Side-chain changes in a nanobody directed at archaeal translation initiation factor 2 subunit beta

A tryptophan in a loop, flanked in sequence by a lysine and a glutamate, is the most distinctive residue of this site on archaeal translation initiation factor 2 subunit beta. The binder is a nanobody of 116 residues.

Target sequence: MDDSRYEMLLQRLYSKIPARSEKGAFRLEIPQPDVVWSGNRTILRNFDDYPKILRRDPEKLLLFLAKEIGTSANIVNEKAFFVGKWESTIFHSLLQKYIKEYVVCPVCNSPDTRVEKVKRLVFLTCEACGARSPIKGKFV

Starting nanobody: QLQLVESGGGLVQAGGSLRLSCTASGSYNIMGWFRQGPGKEREFVAYILIRSGSTYYADSVKGRFTISRDNAKNTLYLQMNSLKSEDTAVYYCAAQSPGIPEGKVWGKGTRVTVSS

Backbone model:
């Protein structure tokens, strides 16, 4: 039995990291966005789940979502508030884009990564394969 | 006043192609296409984020449909290739911005019929 394979299986069990999709690629399942409208604002009530699942900075993730939509946003009590009325499908699509661009390892496609900042450079460090890949740091 | 005008619908044989257009009279954050087939609820087809140019598609049309925008003409396009009978619907252009009280502005729709 391969010890690194066994450890990977145990980590998946305890961390809920997906192993493989039906097309042979890693698939990270995220909760459906829980969206409500209040006046001319959108509240993403489960916002806090996403930086926790992705192990990313909540304010940087918020900045990404706000910039992509083209609106103002802020975090209050672990919920994200956006100016305007935006549907959950928009947030789901943007979260998938964020995962692909800032979370998934470009070498092995594992979503099990962390951000490492060294001097002025930013790296994506993969916990599955050990690769370090340079990335843009604006949203991480 | 915000107005969206669709055009380019028609009758086309399965496997064929059609290009829809939507001319807009304002500026928006997101523009997209939705469709409503006979006896069905209106469903998402594609949208484009105006600021970044990023595009998103429903799984049922991915690889066959392409959304694009001509900034100079303020016109949104939907190129539909490899059409199937399941694509038969009224197609609606939609636009979103924070200043729209209902969240979206809709066009009147353009009918696409795909014959087998």
């Amino acid at each position: 039995m391969d010890d690194s394979r066994y450890e990977m299986l145990l980590q998946r069990l305890y961390s809920k990291i997906p192993a493989r999709s039906e097309k042979g690629a890693f698939r990270l399942e995220i909760p459906q966005p829980d969206v409500v409208w209040s006046g001319n604002r959108t509240i993403l009530r489960n916002f806090d789940d996403y930086p926790k699942i992705l192990r990313r900075d909540p304010e940087k993730l918020l900045l990404f979502l706000a910039k992509e939509i083209g609106t103002s946003a802020n975090i209050v009590n672990e919920k994200a508030f956006f100016v305007g009325k935006w549907e959950s499908t928009i947030f789901h699509s943007l979260l998938q884009k964020y995962i692909k661009e800032y979370v998934v390892c470009p070498v092995c496609n594992s979503p099990d990564t962390r951000v490492e900042k060294v001097k002025r450079l930013v790296f994506l460090t993969c916990e599955a394969c050990g690769a370090r890949s340079p990335i843009k740091g604006k949203f991480v | 006043q915000l107005q969206l005008v669709e055009s380019g619908g028609g009758l086309v044989q399965a496997g064929g192609s059609l290009r829809l257009s939507c001319t807009a009279s304002g500026s928006y954050n997101i523009m997209g296409w939705f469709r409503q087939g006979p006896g069905k609820e209106r469903e998402f087809v594609a949208y484009i984020l105006i600021r970044s140019g990023s595009t998103y598609y429903a799984d049922s049309v991915k690889g066959r449909f392409t959304i694009s925008r001509d900034n100079a003409k303020n016109t949104l396009y939907l190129q539909m290739n490899s059409l199937k009978s399941e694509d038969t619907a009224v197609y609606y252009c939609a636009a979103q911005s924070p200043g729209i009280p209902e969240g979206k502005v809709w066009g009147k729709g353009t009918r696409v019929t795909v014959s087998s």

All structures and binding outcomes here are computational estimates, and none has been measured. Numbering runs sequentially along each chain and follows no antibody scheme.

The tryptophan, target W86, lies between two helical stretches of the site, one bearing K67, E68 and I69, the other T89, I90, S93, L94 and K97. Each round mutates the parent, meaning the best design so far, which is replaced only by a variant predicted to bind better.

Round 1. S52Q lengthens a binder serine that hydrogen-bonds to target E68. If it is engineered into this binder, the target is predicted to find it a looser partner. The glutamine rests against E68 without the hydrogen bond, probably because its polar end overshoots the carboxylate.

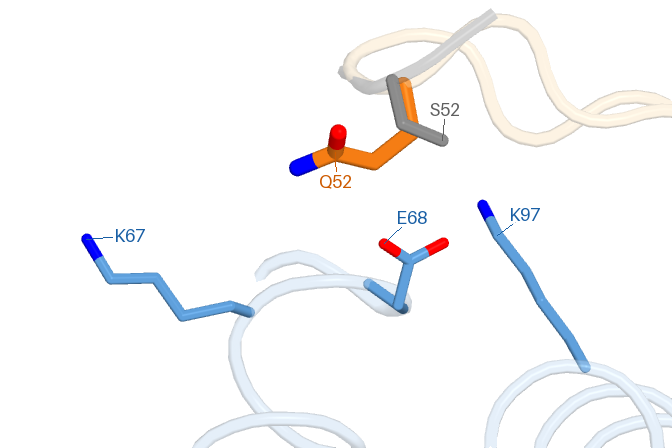
S52Q beside target K67, E68 and K97, with the old side chain gray, the new one orange and target residues blue. In every panel, a dashed line is a polar contact in that particular model; the discussion ignores those that don't recur across predictions.

Round 2. L49N puts an amide in place of a leucine that lies against target E68. As far as predicted binding goes, it is severely detrimental. The variant cannot be placed reliably on the target, which suggests that this position needs nonpolar bulk.

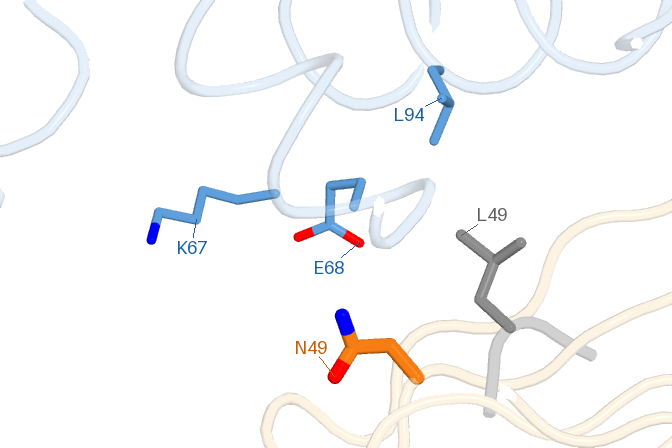
L49N with target K67, E68 and L94.

Round 3. S54T/E102S alters a serine hydrogen-bonded to target K97 and a glutamate that grazes target K85. What the pair produces in the model is weaker binding. T54 keeps the bond, packs against K97 and adds a bond to target E68, while S102 makes no lasting contact. These contacts do not explain the loss, and neither mutation can be blamed alone.

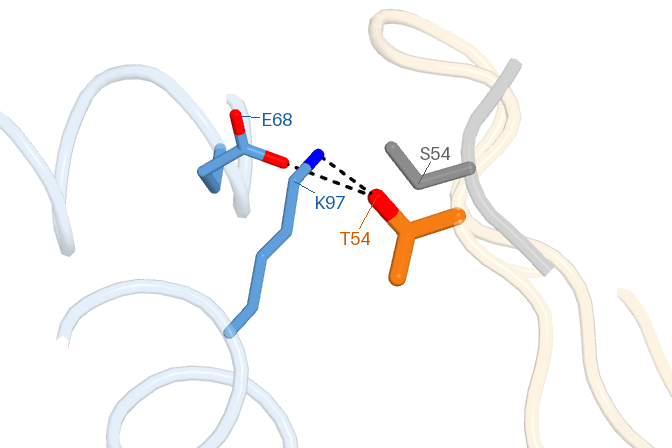
S54T with target E68 and K97.

Round 4. Y56R replaces a tyrosine lying against target S93 and K97. By the model's reckoning, the variant is a much weaker binder than the parent. The arginine touches target T89 instead, and binder Y47 loses its hydrogen bond to S93, although binder S54 gains one to target E68. A flexible cation is probably a poor substitute for a flat ring beside a lysine.

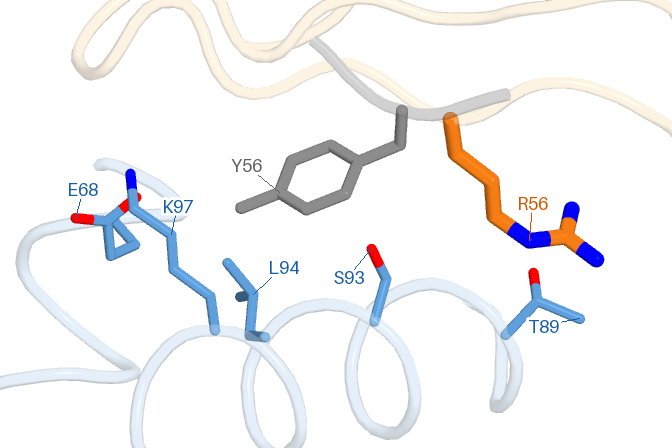
Y56R with target T89, S93 and K97.

Round 5. L49F/Q96M/S97G changes the leucine against target E68 and two residues that only brush target W86, the glutamine also skimming K85, E87 and I90. When introduced together, these mutations improve predicted binding, and the variant becomes the parent. F49 reaches target I90 and L94, plausibly better company for a hydrophobic group than a glutamate, while M96 and G97 remain marginal. Binder Y47 moves its hydrogen bond from target S93 to T89, and binder S54 settles against target K97. This round alone cannot apportion the credit.

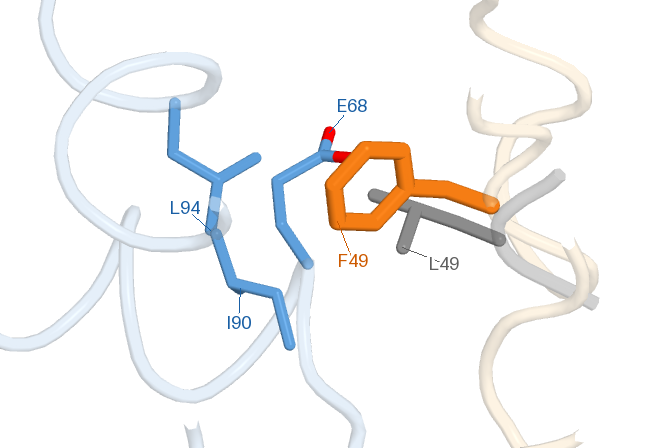
L49F with target E68, I90 and L94.

Round 6. Y47F/E102D/G103F removes the hydroxyl from a tyrosine that bonds to target T89 and covers T89 and I90, and alters two residues in faint contact with target K85. With these mutations, the binder is expected to grip the target far worse. No dependable complex emerges, so the lost hydroxyl cannot be separated from the shortened acid or the bulk replacing glycine.

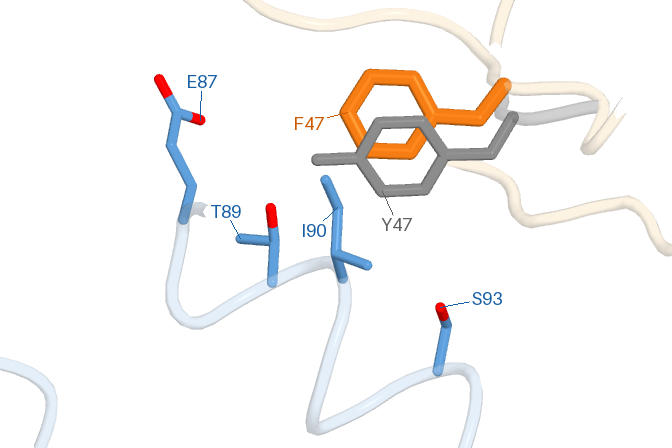
Y47F with target E87, T89, I90 and S93.

Round 7. G97S/K104M restores a serine at the fringe of target W86 and replaces a lysine salt-bridged to target E87. If both are engineered in, the target is predicted to find an essentially unchanged partner, so the parent stays. S97 remains peripheral, M104 leans on E87, and binder M96 closes onto target W86 and I90. This packing may offset the loss of the salt bridge and of packing on target K97 and V83.

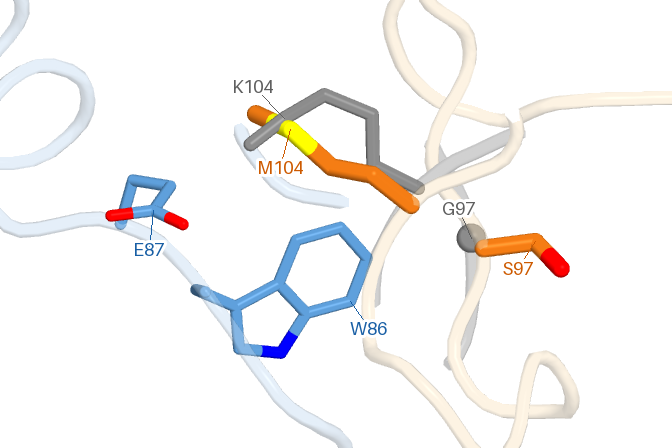
G97S/K104M with target W86 and E87.

Round 8. F49L returns the ring on target I90 and L94 to leucine, leaving binder M96 and G97 in place. For modelled binding, the reversion is strongly detrimental. The leucine falls back against target E68, and binder S54 no longer packs against target K97. This isolates F49 as important to the parent, probably because it spans a gap to the hydrophobic helix face that leucine cannot.

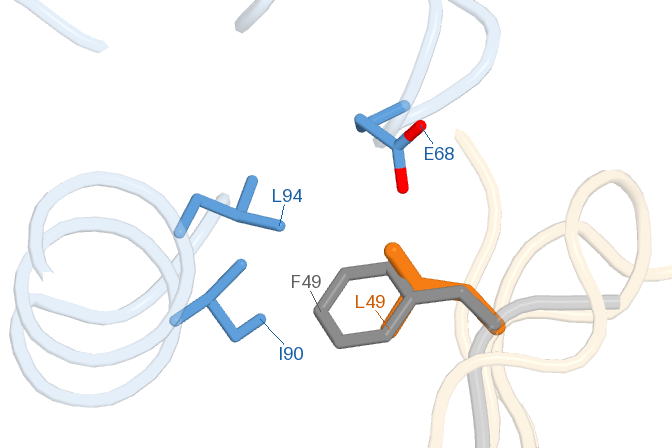
F49L with target E68, I90 and L94.

Round 9. Y47F/F49K/E102D changes both rings that meet target I90, along with the glutamate skimming target W37 and K85. What this produces is far weaker predicted binding. The model finds no trustworthy arrangement for the complex. A charge facing target I90 and L94 is a likely cause, though Y47F/E102D also featured in the loss of round 6.

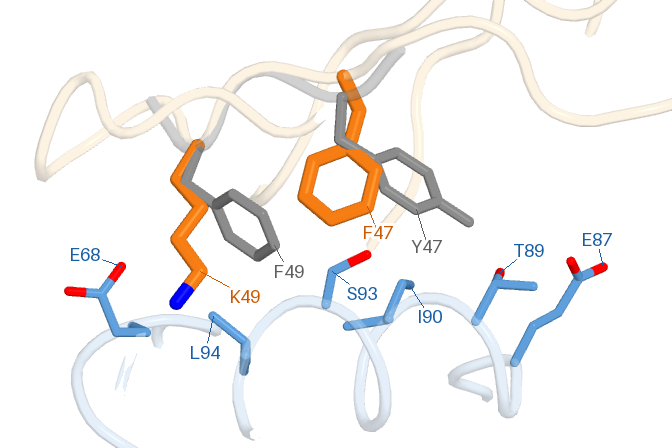
Y47F/F49K laid onto the parent's pose, with target T89, I90 and L94.

Round 10. I30F/Y47L/Y56N enlarges an isoleucine against target W86 and I90 and replaces two tyrosines, Y47 on target T89 and I90 and Y56 on target S93 and K97. By the model's reckoning, this variant binds much more weakly than the parent. Its placement is uncertain, and either crowding at position 30 or lost aromatic surface could be responsible.

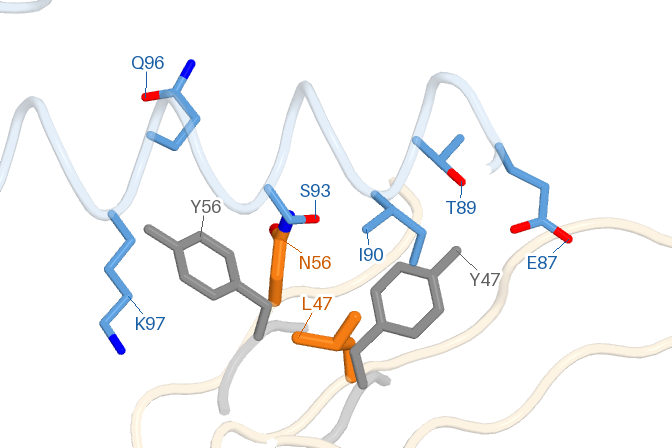
Y47L/Y56N with target T89, I90, S93 and K97.

Round 11. N29T/G97S changes an asparagine that touches target W86 and bonds to the backbone of target I69 and G70, plus the glycine near W86. Once introduced, the pair improves computed binding and is carried forward. T29 keeps the I69 bond and packs against G70, while S97 hardly engages W86. Threonine may fit this backbone more snugly, but the contacts do not establish which mutation helps.

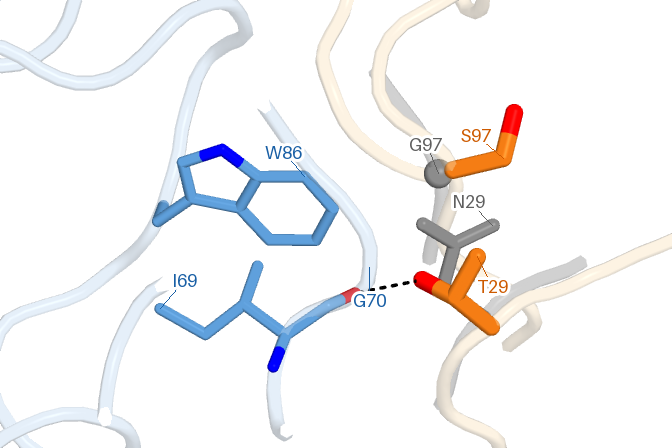
N29T/G97S with target I69, G70 and W86.

Round 12. I30Y/P98H replaces two residues that press on target W86, the isoleucine also meeting target I69 and I90, and the proline target T71 and V83. With both, the binder is predicted to grip far worse. No convincing bound structure results, perhaps because larger, more polar rings do not fit around the tryptophan, or because the loop needs proline's rigidity.

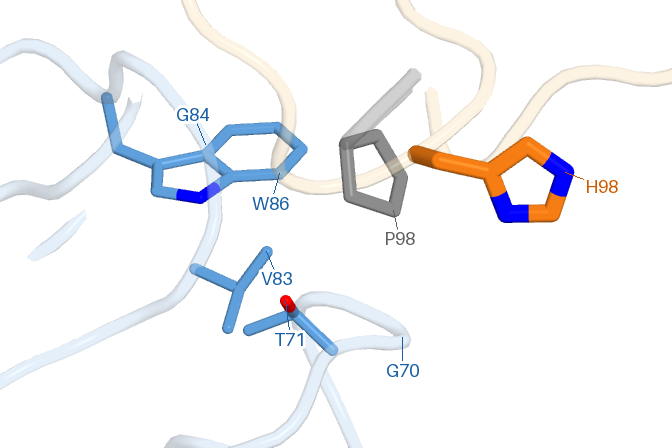
P98H laid onto the parent's pose, with target T71, V83 and W86.

Round 13. S52Q is made in the current parent, where the serine still bonds to target E68. If it is engineered in here, the target is expected to find a far looser partner. Q52 bonds to the backbone of target K67 but merely touches E68. As in round 1, the short hydroxyl's bond to the carboxylate appears hard to replace.

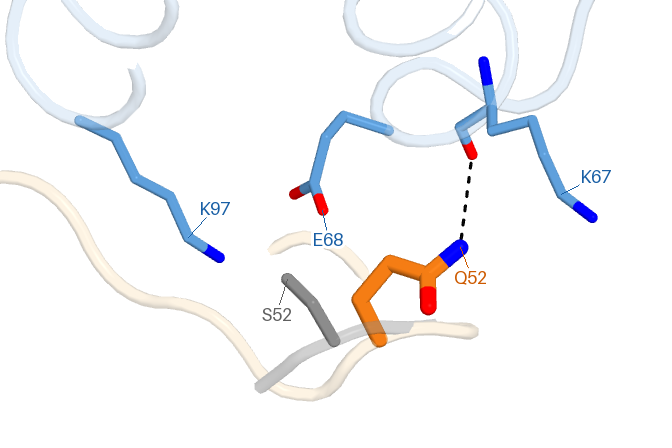
S52Q with target K67, E68 and K97.

Round 14. S54Y enlarges a serine that bonds to and lies against target K97. As far as predicted binding goes, it is highly beneficial, and the variant becomes the parent. Y54 covers target S93, L94 and K97 and hydrogen-bonds to the S93 backbone, while binder R51 gains a bond to the backbone of target K67. The ring probably buries helix surface beyond the reach of serine or threonine.

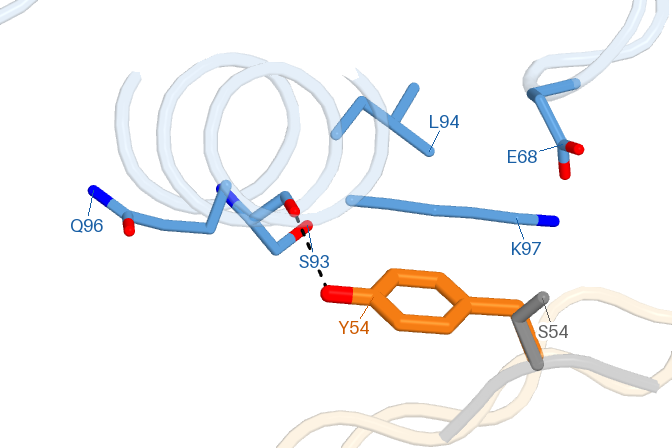
S54Y with target S93, L94 and K97.

Round 15. T29N/E102S reverts the threonine on target I69 and G70 and shortens the glutamate grazing target K85. What it produces in the model is practically unaltered binding, and the parent stays. N29 bonds to the backbone of both I69 and G70, S102 remains marginal, and binder P98 loses contact with target T71. Either residue seems acceptable at position 29, which cautions against crediting round 11 to threonine alone.

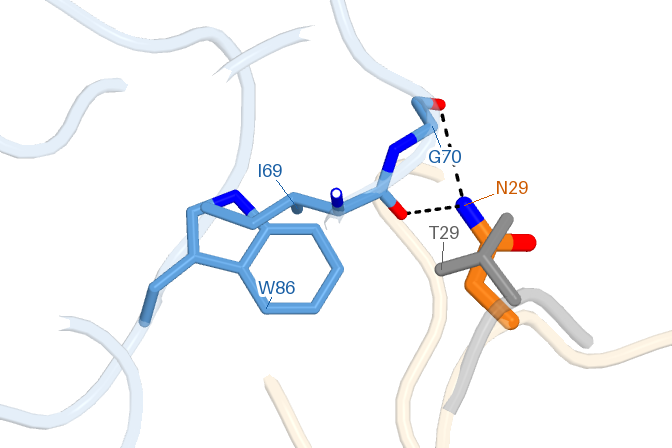
T29N with target I69, G70 and W86.

Round 16. Y47L/R51W replaces the tyrosine on target T89 and I90 and an arginine that contacts target K67 and forms a salt bridge with target E68. By the model's reckoning, the variant is about as good a binder as the parent, which is retained. L47 keeps the I90 contact, binder F44 meets T89, and W51 lies against target K67, E68 and F139. New packing may compensate for the lost polar bonds.

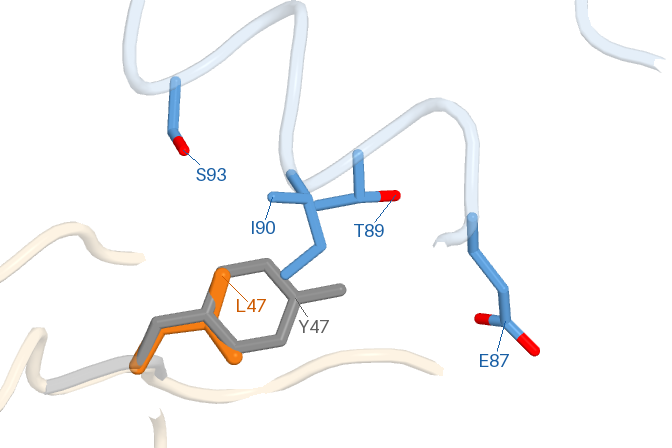
Y47L with target E87, T89, I90 and S93.

The best design is that of round 14, predicted to bind far better than the starting nanobody through a confidently modelled interface. It carries N29T/L49F/S54Y/Q96M, position 97 having returned to serine.

Final nanobody: QLQLVESGGGLVQAGGSLRLSCTASGSYTIMGWFRQGPGKEREFVAYIFIRSGYTYYADSVKGRFTISRDNAKNTLYLQMNSLKSEDTAVYYCAAMSPGIPEGKVWGKGTRVTVSS

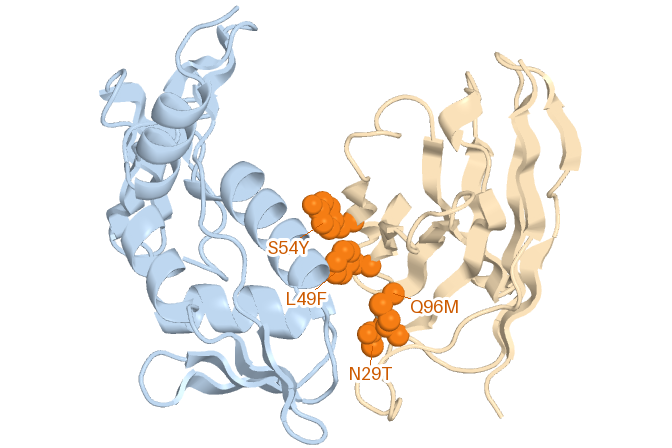
The final complex, with the target pale blue, the binder pale orange and the side chains that differ from the start as orange spheres.

The predictions favor aromatic cover of the target helix from T89 to K97. The clearest evidence is for binder F49 on target I90 and L94, binder Y54 across target S93, L94 and K97, and binder Y56 alongside. They also favor a short hydroxyl at position 52 for target E68. Around target W86, compact nonpolar I30 and P98 seem worth keeping, though they are changed only in combinations. Binder positions 29, 47, 51 and 104 tolerate some substitution, at least in the pairs tried. The changes to avoid are a smaller or polar residue at 49, glutamine at 52, arginine at 56 and, less certainly, bulky rings at 30 and 98.